Nanobody design against a Clostridiales UvrD-helicase domain-containing protein

The nanobody covers a largely helical face of its target, a UvrD-helicase domain-containing protein from a Clostridiales bacterium. Lysine, arginine and glutamate side chains surround a few hydrophobic residues on this surface. All structures and binding outcomes described here come from computation, and none has been measured.

Target sequence, possibly a single domain of the protein: MQQQAHGKTAVLVERIIRIILEKRVDIEKIVVVTFTNAAAKEMKERIQKKIIEKLEDDSLDNMQKSYLRKQLKKLPKANISTLHSYCFKIIRNNFFNLRIKFKHTNRK

Starting nanobody: EVQLVESGGGLVQAGGSLRLSCVASGIGASIDNMAWYRQPPGNERDWVATIFGDRIVYADSVKGRFTVSRDNAKNTLYLQMNSLEPEDTATYYCWDLYGDIWGQGTLVTVSS

In silico complex, binder last:
Amino acid sequence: MQQQAHGKTAVLVERIIRIILEKRVDIEKIVVVTFTNAAAKEMKERIQKKIIEKLEDDSLDNMQKSYLRKQLKKLPKANISTLHSYCFKIIRNNFFNLRIKFKHTNRK
Amino acid sequence: EVQLVESGGGLVQAGGSLRLSCVASGIGASIDNMAWYRQPPGNERDWVATIFGDRIVYADSVKGRFTVSRDNAKNTLYLQMNSLEPEDTATYYCWDLYGDIWGQGTLVTVSS
């Protein structure tokens, strides 16, 4: 049985879900930067968990549920990572426009 | 680092069944929090199902036809696909919840 003990993380997750549902902001446009990979993984896990819980909540209408399913589709593109990982992702995704040669062995 | 390898894809007639496998390996590999996605030809990747602890959630288009299961001894996630339709034709991927780790995909083609 897994314990959930992170109050600050839970508050942030609730805010993120509220933004998605109420302001109709796609998860991929939300950036969350953490100090560690473990914290980023925990954040992503909790966001997915909350979305799944909301999808099984009969009080939500079909449009809200459809939008949440759209967010599950996009969850792999979500920017929830350490700063290093996020910067690397941005550089890689824009490599053509930046004309930067980026060798994978330059830095761990 | 975790590696994911999908297998089990192939050509099947409409109404048929296939079972896909996703083997997770490497340090820290886990199958407790994973998902199946698929990418139909010429379309964007779409969500199929997620396993998250003891909960499993399916996309509406596959509910009742697809079943996710796992074998902890083999560190393998399964997708049992029944009553296949041509619209299920896609490359199927498993995805690790905690990172940007994808398998290489396995192609499923459903002929009418």

Residues are numbered sequentially along each chain, without an antibody numbering scheme. At the start, the nanobody's CDR3 lies against target Lys41, Lys44, Glu45, Gln48, Leu75 and Pro76. CDR2 sits around target Ile52, while framework residues meet target Arg69, Leu72, Lys73 and Pro76. All mutations are in the nanobody. Each candidate is made from and compared with the baseline, the best design so far, which is initially the starting nanobody.

The first candidate combines three CDR2 mutations: Thr50 to Glu, Phe52 to His and Val57 to Ile. All three original residues pack against target Ile52, and Phe52 also meets Glu45 and Lys49. The result is a far poorer predicted binder, with no reliable placement on the target. Added charge and polarity around a hydrophobic residue may be responsible, but the mutations cannot be judged separately.

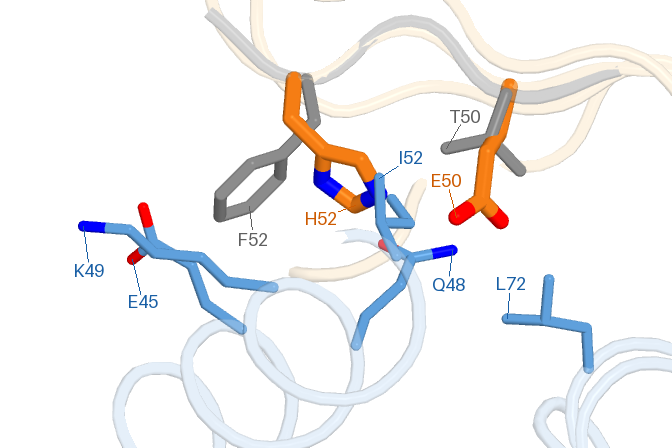
Phe52 to His and Thr50 to Glu, overlaid on the baseline pose near target Glu45, Lys49 and Ile52, with old side chains gray, new ones orange and target residues blue. Throughout, dashed lines are the polar contacts of just the one model drawn; the description keeps to bonds found in a majority of the models.

Tyr98 to Gly removes a CDR3 ring that rests on target Lys41 and Glu45 and hydrogen bonds to the latter. This candidate is about as good a predicted binder as the baseline, which stays in place. Gly98 only grazes Lys41 and Lys44, and nanobody Thr50 gains contact with target Gln48. The tyrosine appears dispensable despite its interactions.

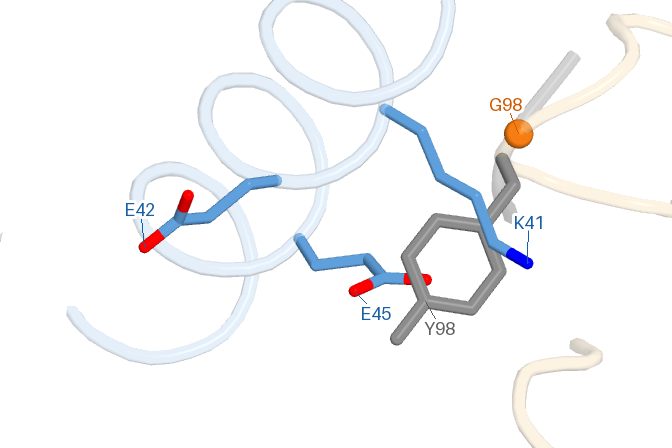
Tyr98 to Gly beside target Lys41, Glu42 and Glu45.

Next come Phe52 to Asn and Ile56 to Thr in CDR2, with Gly99 to Asn in CDR3. Phe52 lies against target Glu45, Lys49 and Ile52, whereas the other two have no consistent target contact. The combination is a better predicted binder and becomes the baseline. Asn52 keeps contact with Ile52 and hydrogen bonds to target Gln48, while Thr56 brushes target Glu56 and Asn99 brushes Lys41. Polar side chains plausibly suit these charged surroundings, though no single mutation can be credited.

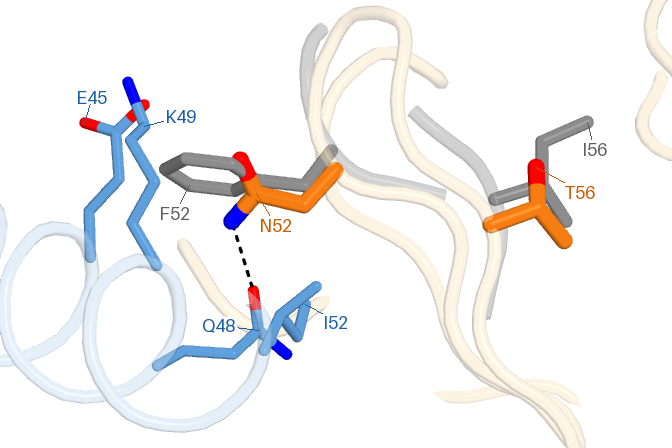
Phe52 to Asn and Ile56 to Thr, with target Glu45, Gln48, Lys49 and Ile52.

In CDR3, Leu97 to Phe enlarges a side chain that sits against target Lys44, Glu45 and Gln48. It gives a poorer predicted binder and is not kept. Phe97 retains those partners and reaches Leu75, and neighboring Tyr98 forms a hydrogen bond to Glu45. These contacts do not explain the loss, although adjacent aromatic rings might constrain the loop.

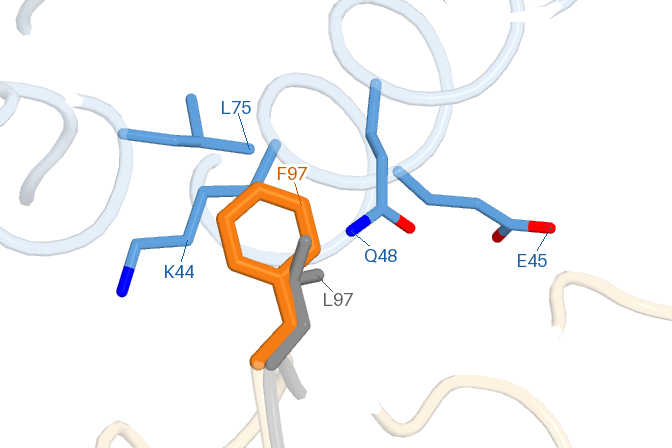
Leu97 to Phe among target Lys44, Glu45, Gln48 and Leu75.

Another candidate joins Asn33 to Ser in CDR1 with Asn52 to Ser and Arg55 to Tyr in CDR2. Asn33 hydrogen bonds to target Glu45 and Asn52 to Gln48. Arg55 lies on target Ile52 and forms a salt bridge with Glu56. Together the mutations make a much poorer predicted binder that has no dependable binding position. The serines may be too short for the hydrogen bonds, and tyrosine cannot supply the salt bridge, but their separate costs are unknown.

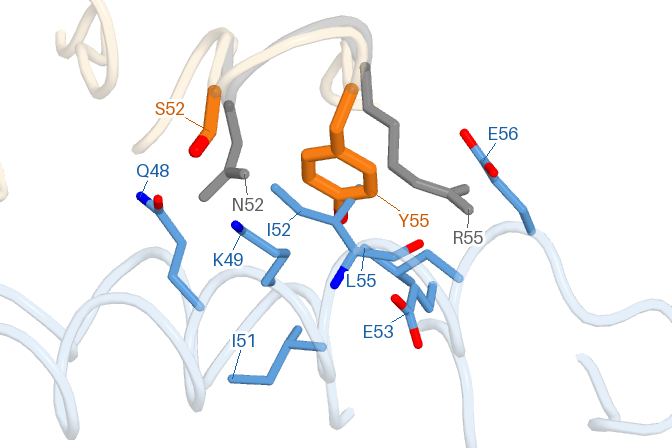
Arg55 to Tyr and Asn52 to Ser, overlaid on the baseline pose near target Gln48, Ile52, Glu53 and Glu56.

Tyr98 to Asp puts an acid in place of the CDR3 ring, which in this baseline rests on target Lys41. The candidate is a far poorer predicted binder, and its position on the target is uncertain. Since glycine was tolerated here, loss of the ring is an unlikely explanation. Repulsion from nearby target Glu45 may outweigh any attraction to Lys41.

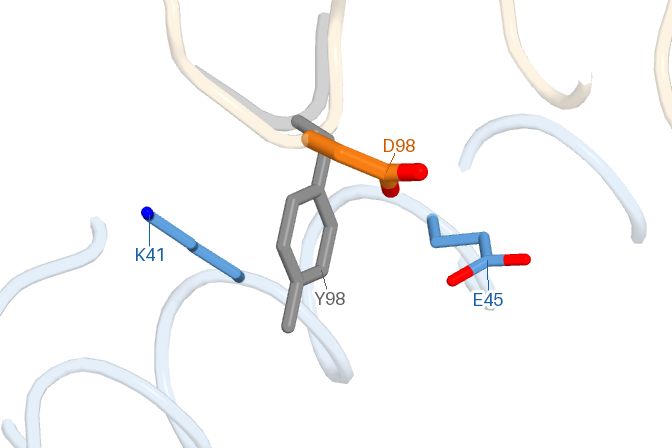
Tyr98 to Asp near target Lys41 and Glu45.

Val57 to Thr exchanges a methyl group for a hydroxyl at a CDR2 position touching target Ile52. The outcome is a much poorer predicted binder without a convincing complex. The two side chains are nearly the same shape, so the likely cost is a polar group pressed against a hydrophobic surface.

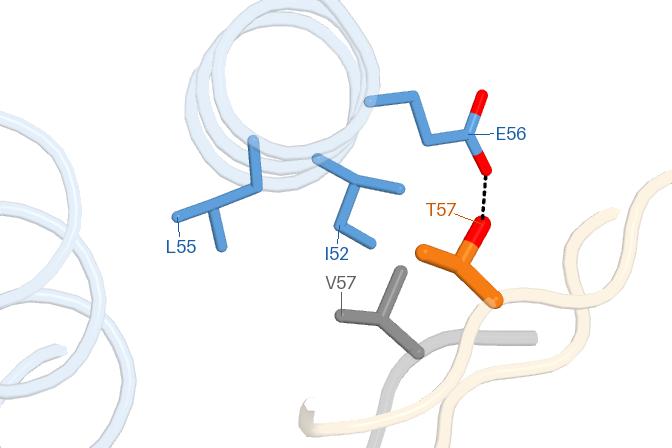
Val57 to Thr with target Ile52, Leu55 and Glu56.

At the base of CDR3, Trp95 to Met replaces the ring system lying over target Leu75 and Pro76. This is a far poorer predicted binder, for which no clear binding mode emerges. Methionine is hydrophobic too, but it probably cannot cover the patch as a broad, rigid indole does.

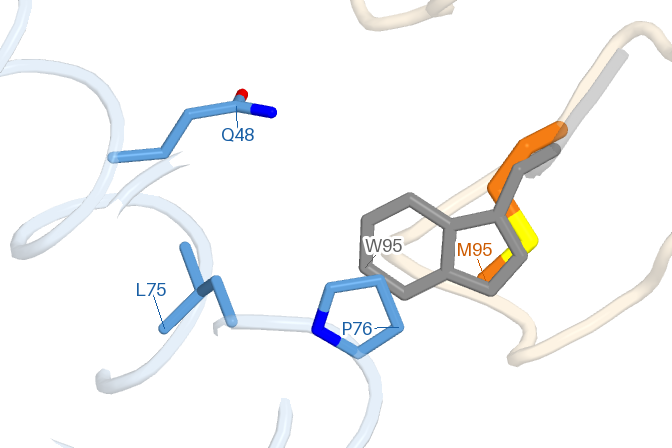
Trp95 to Met near target Gln48, Leu75 and Pro76.

Thr56 to His alters a CDR2 residue that only skims target Glu56. The candidate is neither a better nor a poorer predicted binder, so Thr56 remains. His56 has no lasting target contact, which suggests that the position lies at the margin of the interface.

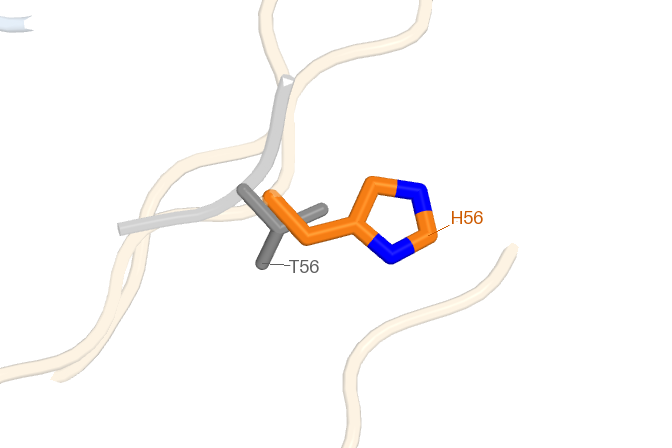
Thr56 to His, with no target residue near enough to be drawn.

Arg55 to Tyr and Tyr58 to His in CDR2 are next paired with Leu97 to Arg in CDR3. Arg55 meets target Ile52 and Glu56, Tyr58 lightly touches Arg69, and Leu97 contacts Lys44, Glu45 and Gln48. The set yields a much poorer predicted binder that cannot be placed reliably. Losing the salt bridge and putting a positive charge beside Lys44 could both contribute.

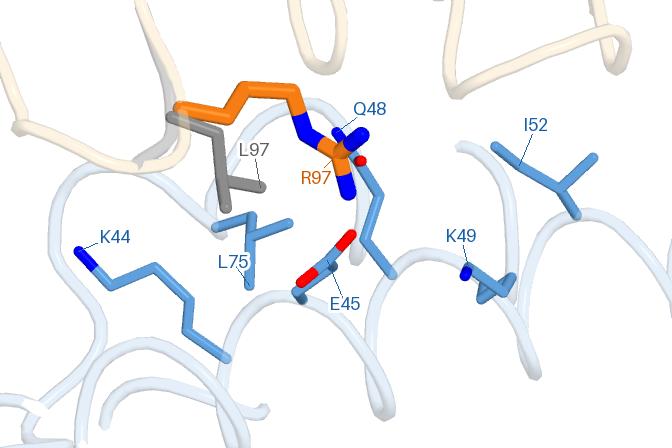
Leu97 to Arg, overlaid on the baseline pose near target Lys44, Glu45, Gln48 and Leu75.

Asn52 to Phe restores the starting residue at a CDR2 position that now hydrogen bonds to target Gln48 and touches Ile52. It is a comparable predicted binder, and the baseline keeps Asn52. Phe52 leans on target Lys49, while nanobody Asn33 picks up a hydrogen bond to Gln48, perhaps compensating. Asn52 alone therefore seems unlikely to account for the earlier gain.

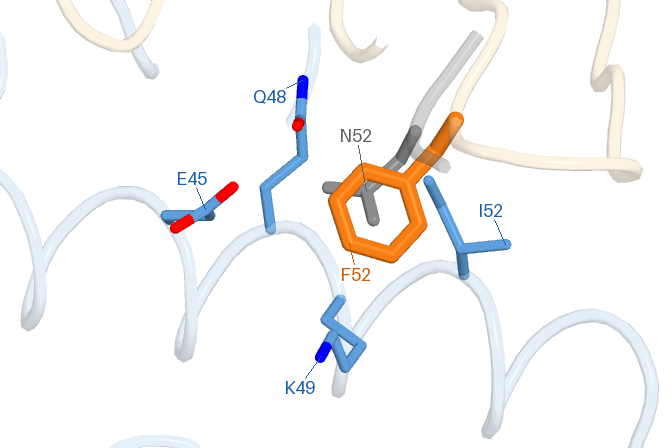
Asn52 to Phe with target Glu45, Gln48, Lys49 and Ile52.

Val57 to Tyr introduces a large aromatic side chain where CDR2 meets target Ile52. The candidate is a far poorer predicted binder and lacks a trustworthy pose. The ring may be too bulky for the space, which, together with the threonine result, points to a need for both compactness and nonpolar character.

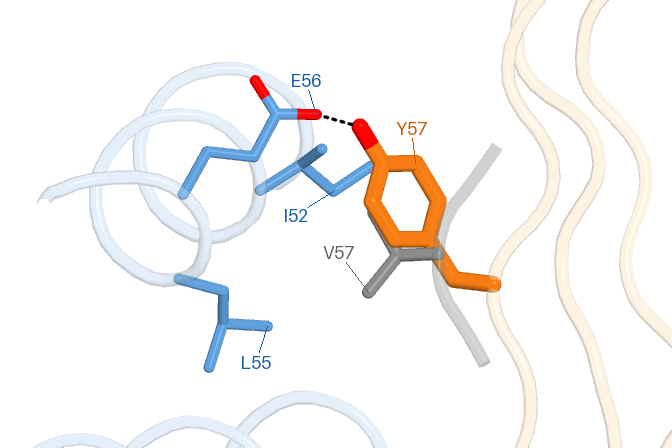
Val57 to Tyr near target Ile52, Leu55 and Glu56.

Tyr98 to Gly is now made in the baseline carrying Asn52, Thr56 and Asn99, where the tyrosine lies against target Lys41. This time it produces a better predicted binder and is carried forward. The backbone of Gly98 hydrogen bonds to target Lys44. Glycine may let the loop approach the helix more closely. Because it made no difference in the starting design, its benefit appears to depend on the intervening mutations, possibly the adjacent Asn99.

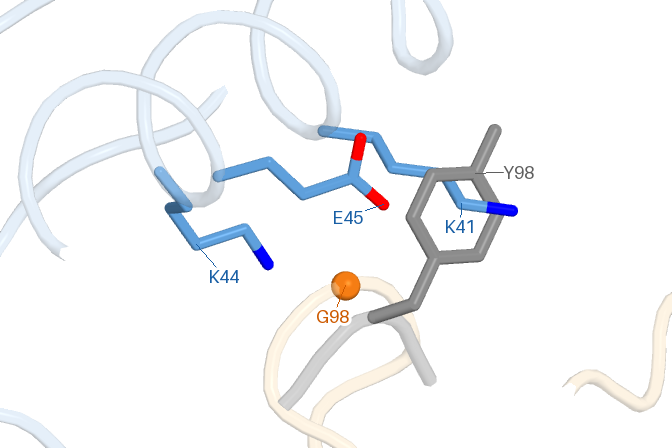
Tyr98 to Gly with target Lys41, Lys44 and Glu45.

One candidate spans all three loops with Asn33 to Asp, Thr56 to Arg and Trp95 to Phe. Asn33 grazes target Glu45 and Gln48, Thr56 grazes Glu56, and Trp95 covers Leu75 and Pro76. It is a much poorer predicted binder, with no well-defined complex. A smaller ring at 95 would fit the methionine result, but an acid near Glu45 is also suspect, and neither is isolated.

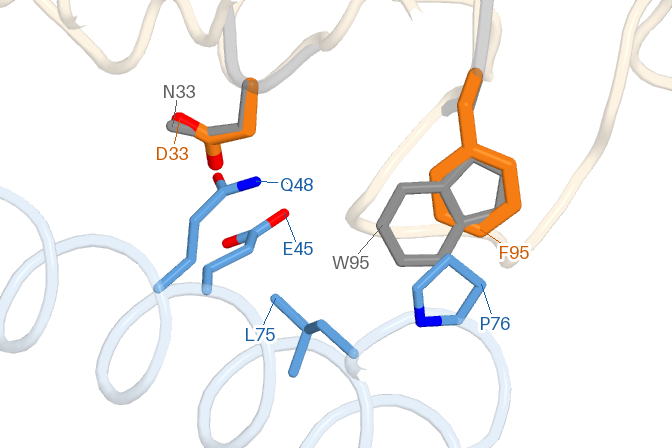
Trp95 to Phe and Asn33 to Asp, overlaid on the baseline pose near target Glu45, Gln48, Leu75 and Pro76.

Arg55 to Gly removes a CDR2 side chain that runs along target Ile52, Glu53 and Glu56, pairing its charge with Glu56. A poorer predicted binder results, and Arg55 stays. Gly55 makes no persistent contact. Nanobody Asn52 loses target Gln48 and Lys49, and framework Trp47 loses Lys73. A new salt bridge from nanobody Asp54 to Lys49 apparently does not make up for these losses.

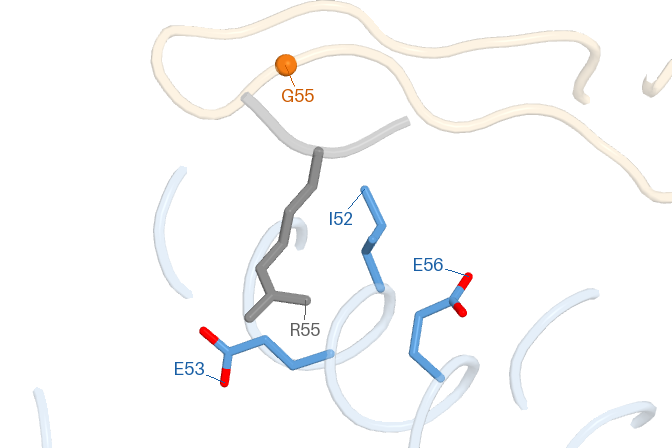
Arg55 to Gly beside target Ile52, Glu53 and Glu56.

Thr50 to Met and Asn52 to Asp in CDR2 are combined with Leu97 to Gln in CDR3. Thr50 touches target Gln48 and Ile52, and Asn52 hydrogen bonds to Gln48 while touching Lys49 and Ile52. Leu97 now contacts Lys44, Glu45, Gln48 and Leu75. The candidate is a far poorer predicted binder whose placement is unresolved. Crowding at 50, charge at 52 and lost hydrophobic contact at 97 are all possible causes.

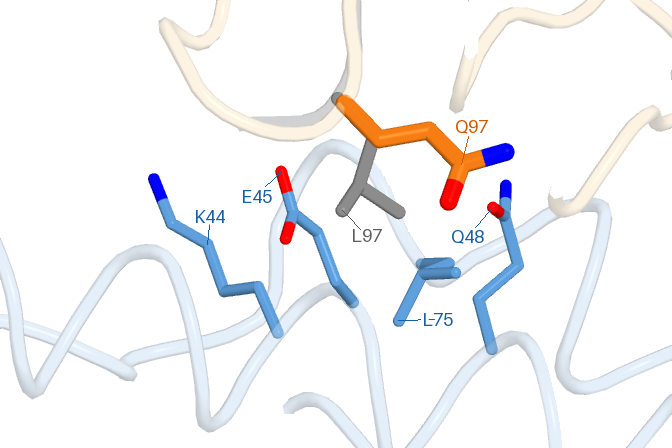
Leu97 to Gln, overlaid on the baseline pose near target Lys44, Glu45, Gln48 and Leu75.

Arg55 to Tyr, this time alone, replaces the CDR2 residue that lies on target Ile52 and Glu53 and forms the salt bridge to Glu56. This makes a poorer predicted binder and is dropped. Tyr55 rests on Lys49, Ile52 and Glu53 but no longer engages Glu56. As with glycine, the missing positive charge is a likely cause, and aromatic contact does not seem to replace it.

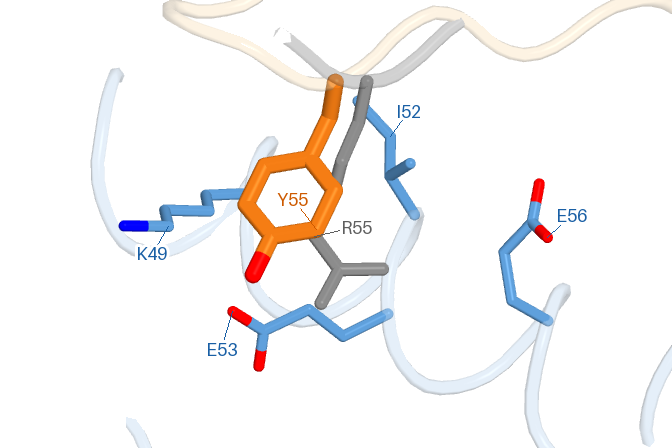
Arg55 to Tyr with target Lys49, Ile52, Glu53 and Glu56.

Val57 to Glu places a flexible acid at the CDR2 contact with target Ile52. The candidate is a poorer predicted binder, so valine is retained. Glu57 touches Ile52 and Leu55 and forms a salt bridge with target Arg69, while nanobody Asn52 loses its contact with Ile52. Reaching Arg69 may explain why glutamate costs less than threonine or tyrosine, but valine still seems to fit this hydrophobic spot better.

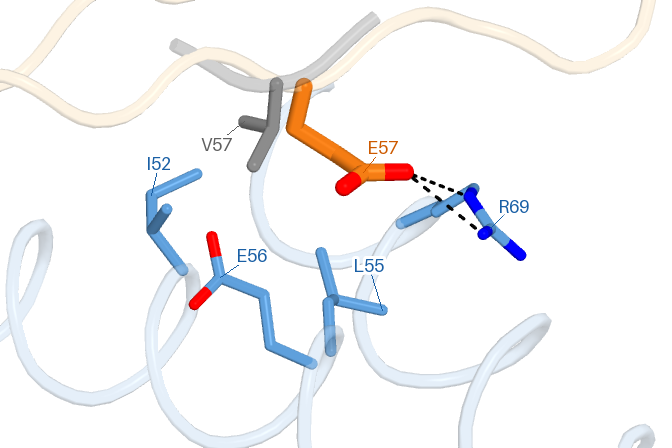
Val57 to Glu among target Ile52, Leu55, Glu56 and Arg69.

Leu97 to Phe is made again, now beside Gly98, with the leucine touching target Lys44, Glu45, Gln48 and Leu75. The result is a far better predicted binder, which becomes the baseline. Phe97 lies against Lys44, Gln48 and Leu75, and nanobody Asn99 settles onto Lys41. Elsewhere, nanobody Tyr37 loses target Lys73, Asn52 loses Gln48 and Ile52, and Asp96 comes close to the like-charged Glu45, so the contacts alone do not explain the size of the gain. The only difference from the earlier Phe97 candidate is Gly98, which probably gives the loop room or freedom to seat the ring.

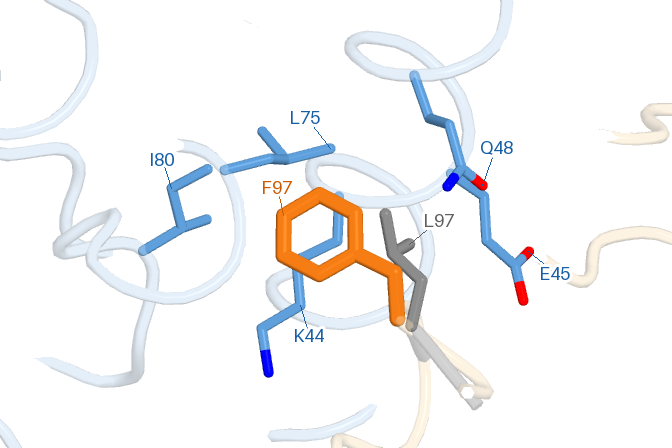
Leu97 to Phe with target Lys44, Glu45, Gln48, Leu75 and Ile80.

This last candidate is the best overall. It carries Phe52 to Asn, Ile56 to Thr, Leu97 to Phe, Tyr98 to Gly and Gly99 to Asn, and is a far better predicted binder than the starting nanobody, with a confidently modelled interface.

Final nanobody: EVQLVESGGGLVQAGGSLRLSCVASGIGASIDNMAWYRQPPGNERDWVATINGDRTVYADSVKGRFTVSRDNAKNTLYLQMNSLEPEDTATYYCWDFGNDIWGQGTLVTVSS

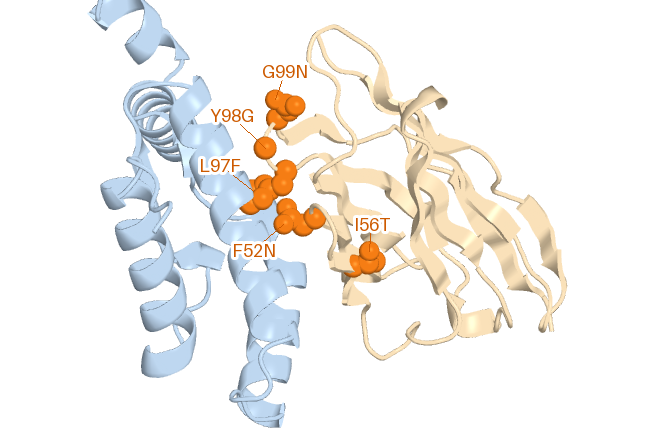
The whole final complex, with the target pale blue, the nanobody pale orange and side chains that differ from the start shown as orange spheres.

For this target, the predictions favor hydrophobic contacts at the exposed nonpolar residues, supported by charge pairing nearby. In the nanobody's CDR3, that means a broad Trp95 over target Leu75 and Pro76, and Phe97 against Lys44, Gln48 and Leu75 with glycine next to it at 98. In CDR2, they favor a compact, nonpolar Val57 on target Ile52 and a long, positive Arg55 reaching Glu56. Position 52 accepts Asn or Phe, and position 56 accepts Thr or His. Thr50, changed only in combinations, also sits on Ile52.

The nanobody framework supplies contacts that were never varied. Tyr37 hydrogen bonds to the backbone of target Leu72, Trp47 lies on Arg69 and Leu72, Trp102 meets Pro76, and Asp60 pairs with Arg69. The predictions argue against methionine at 95, an acid at 98, polar or bulky residues at 57, loss of the charge at 55, and Phe97 while Tyr98 is still present.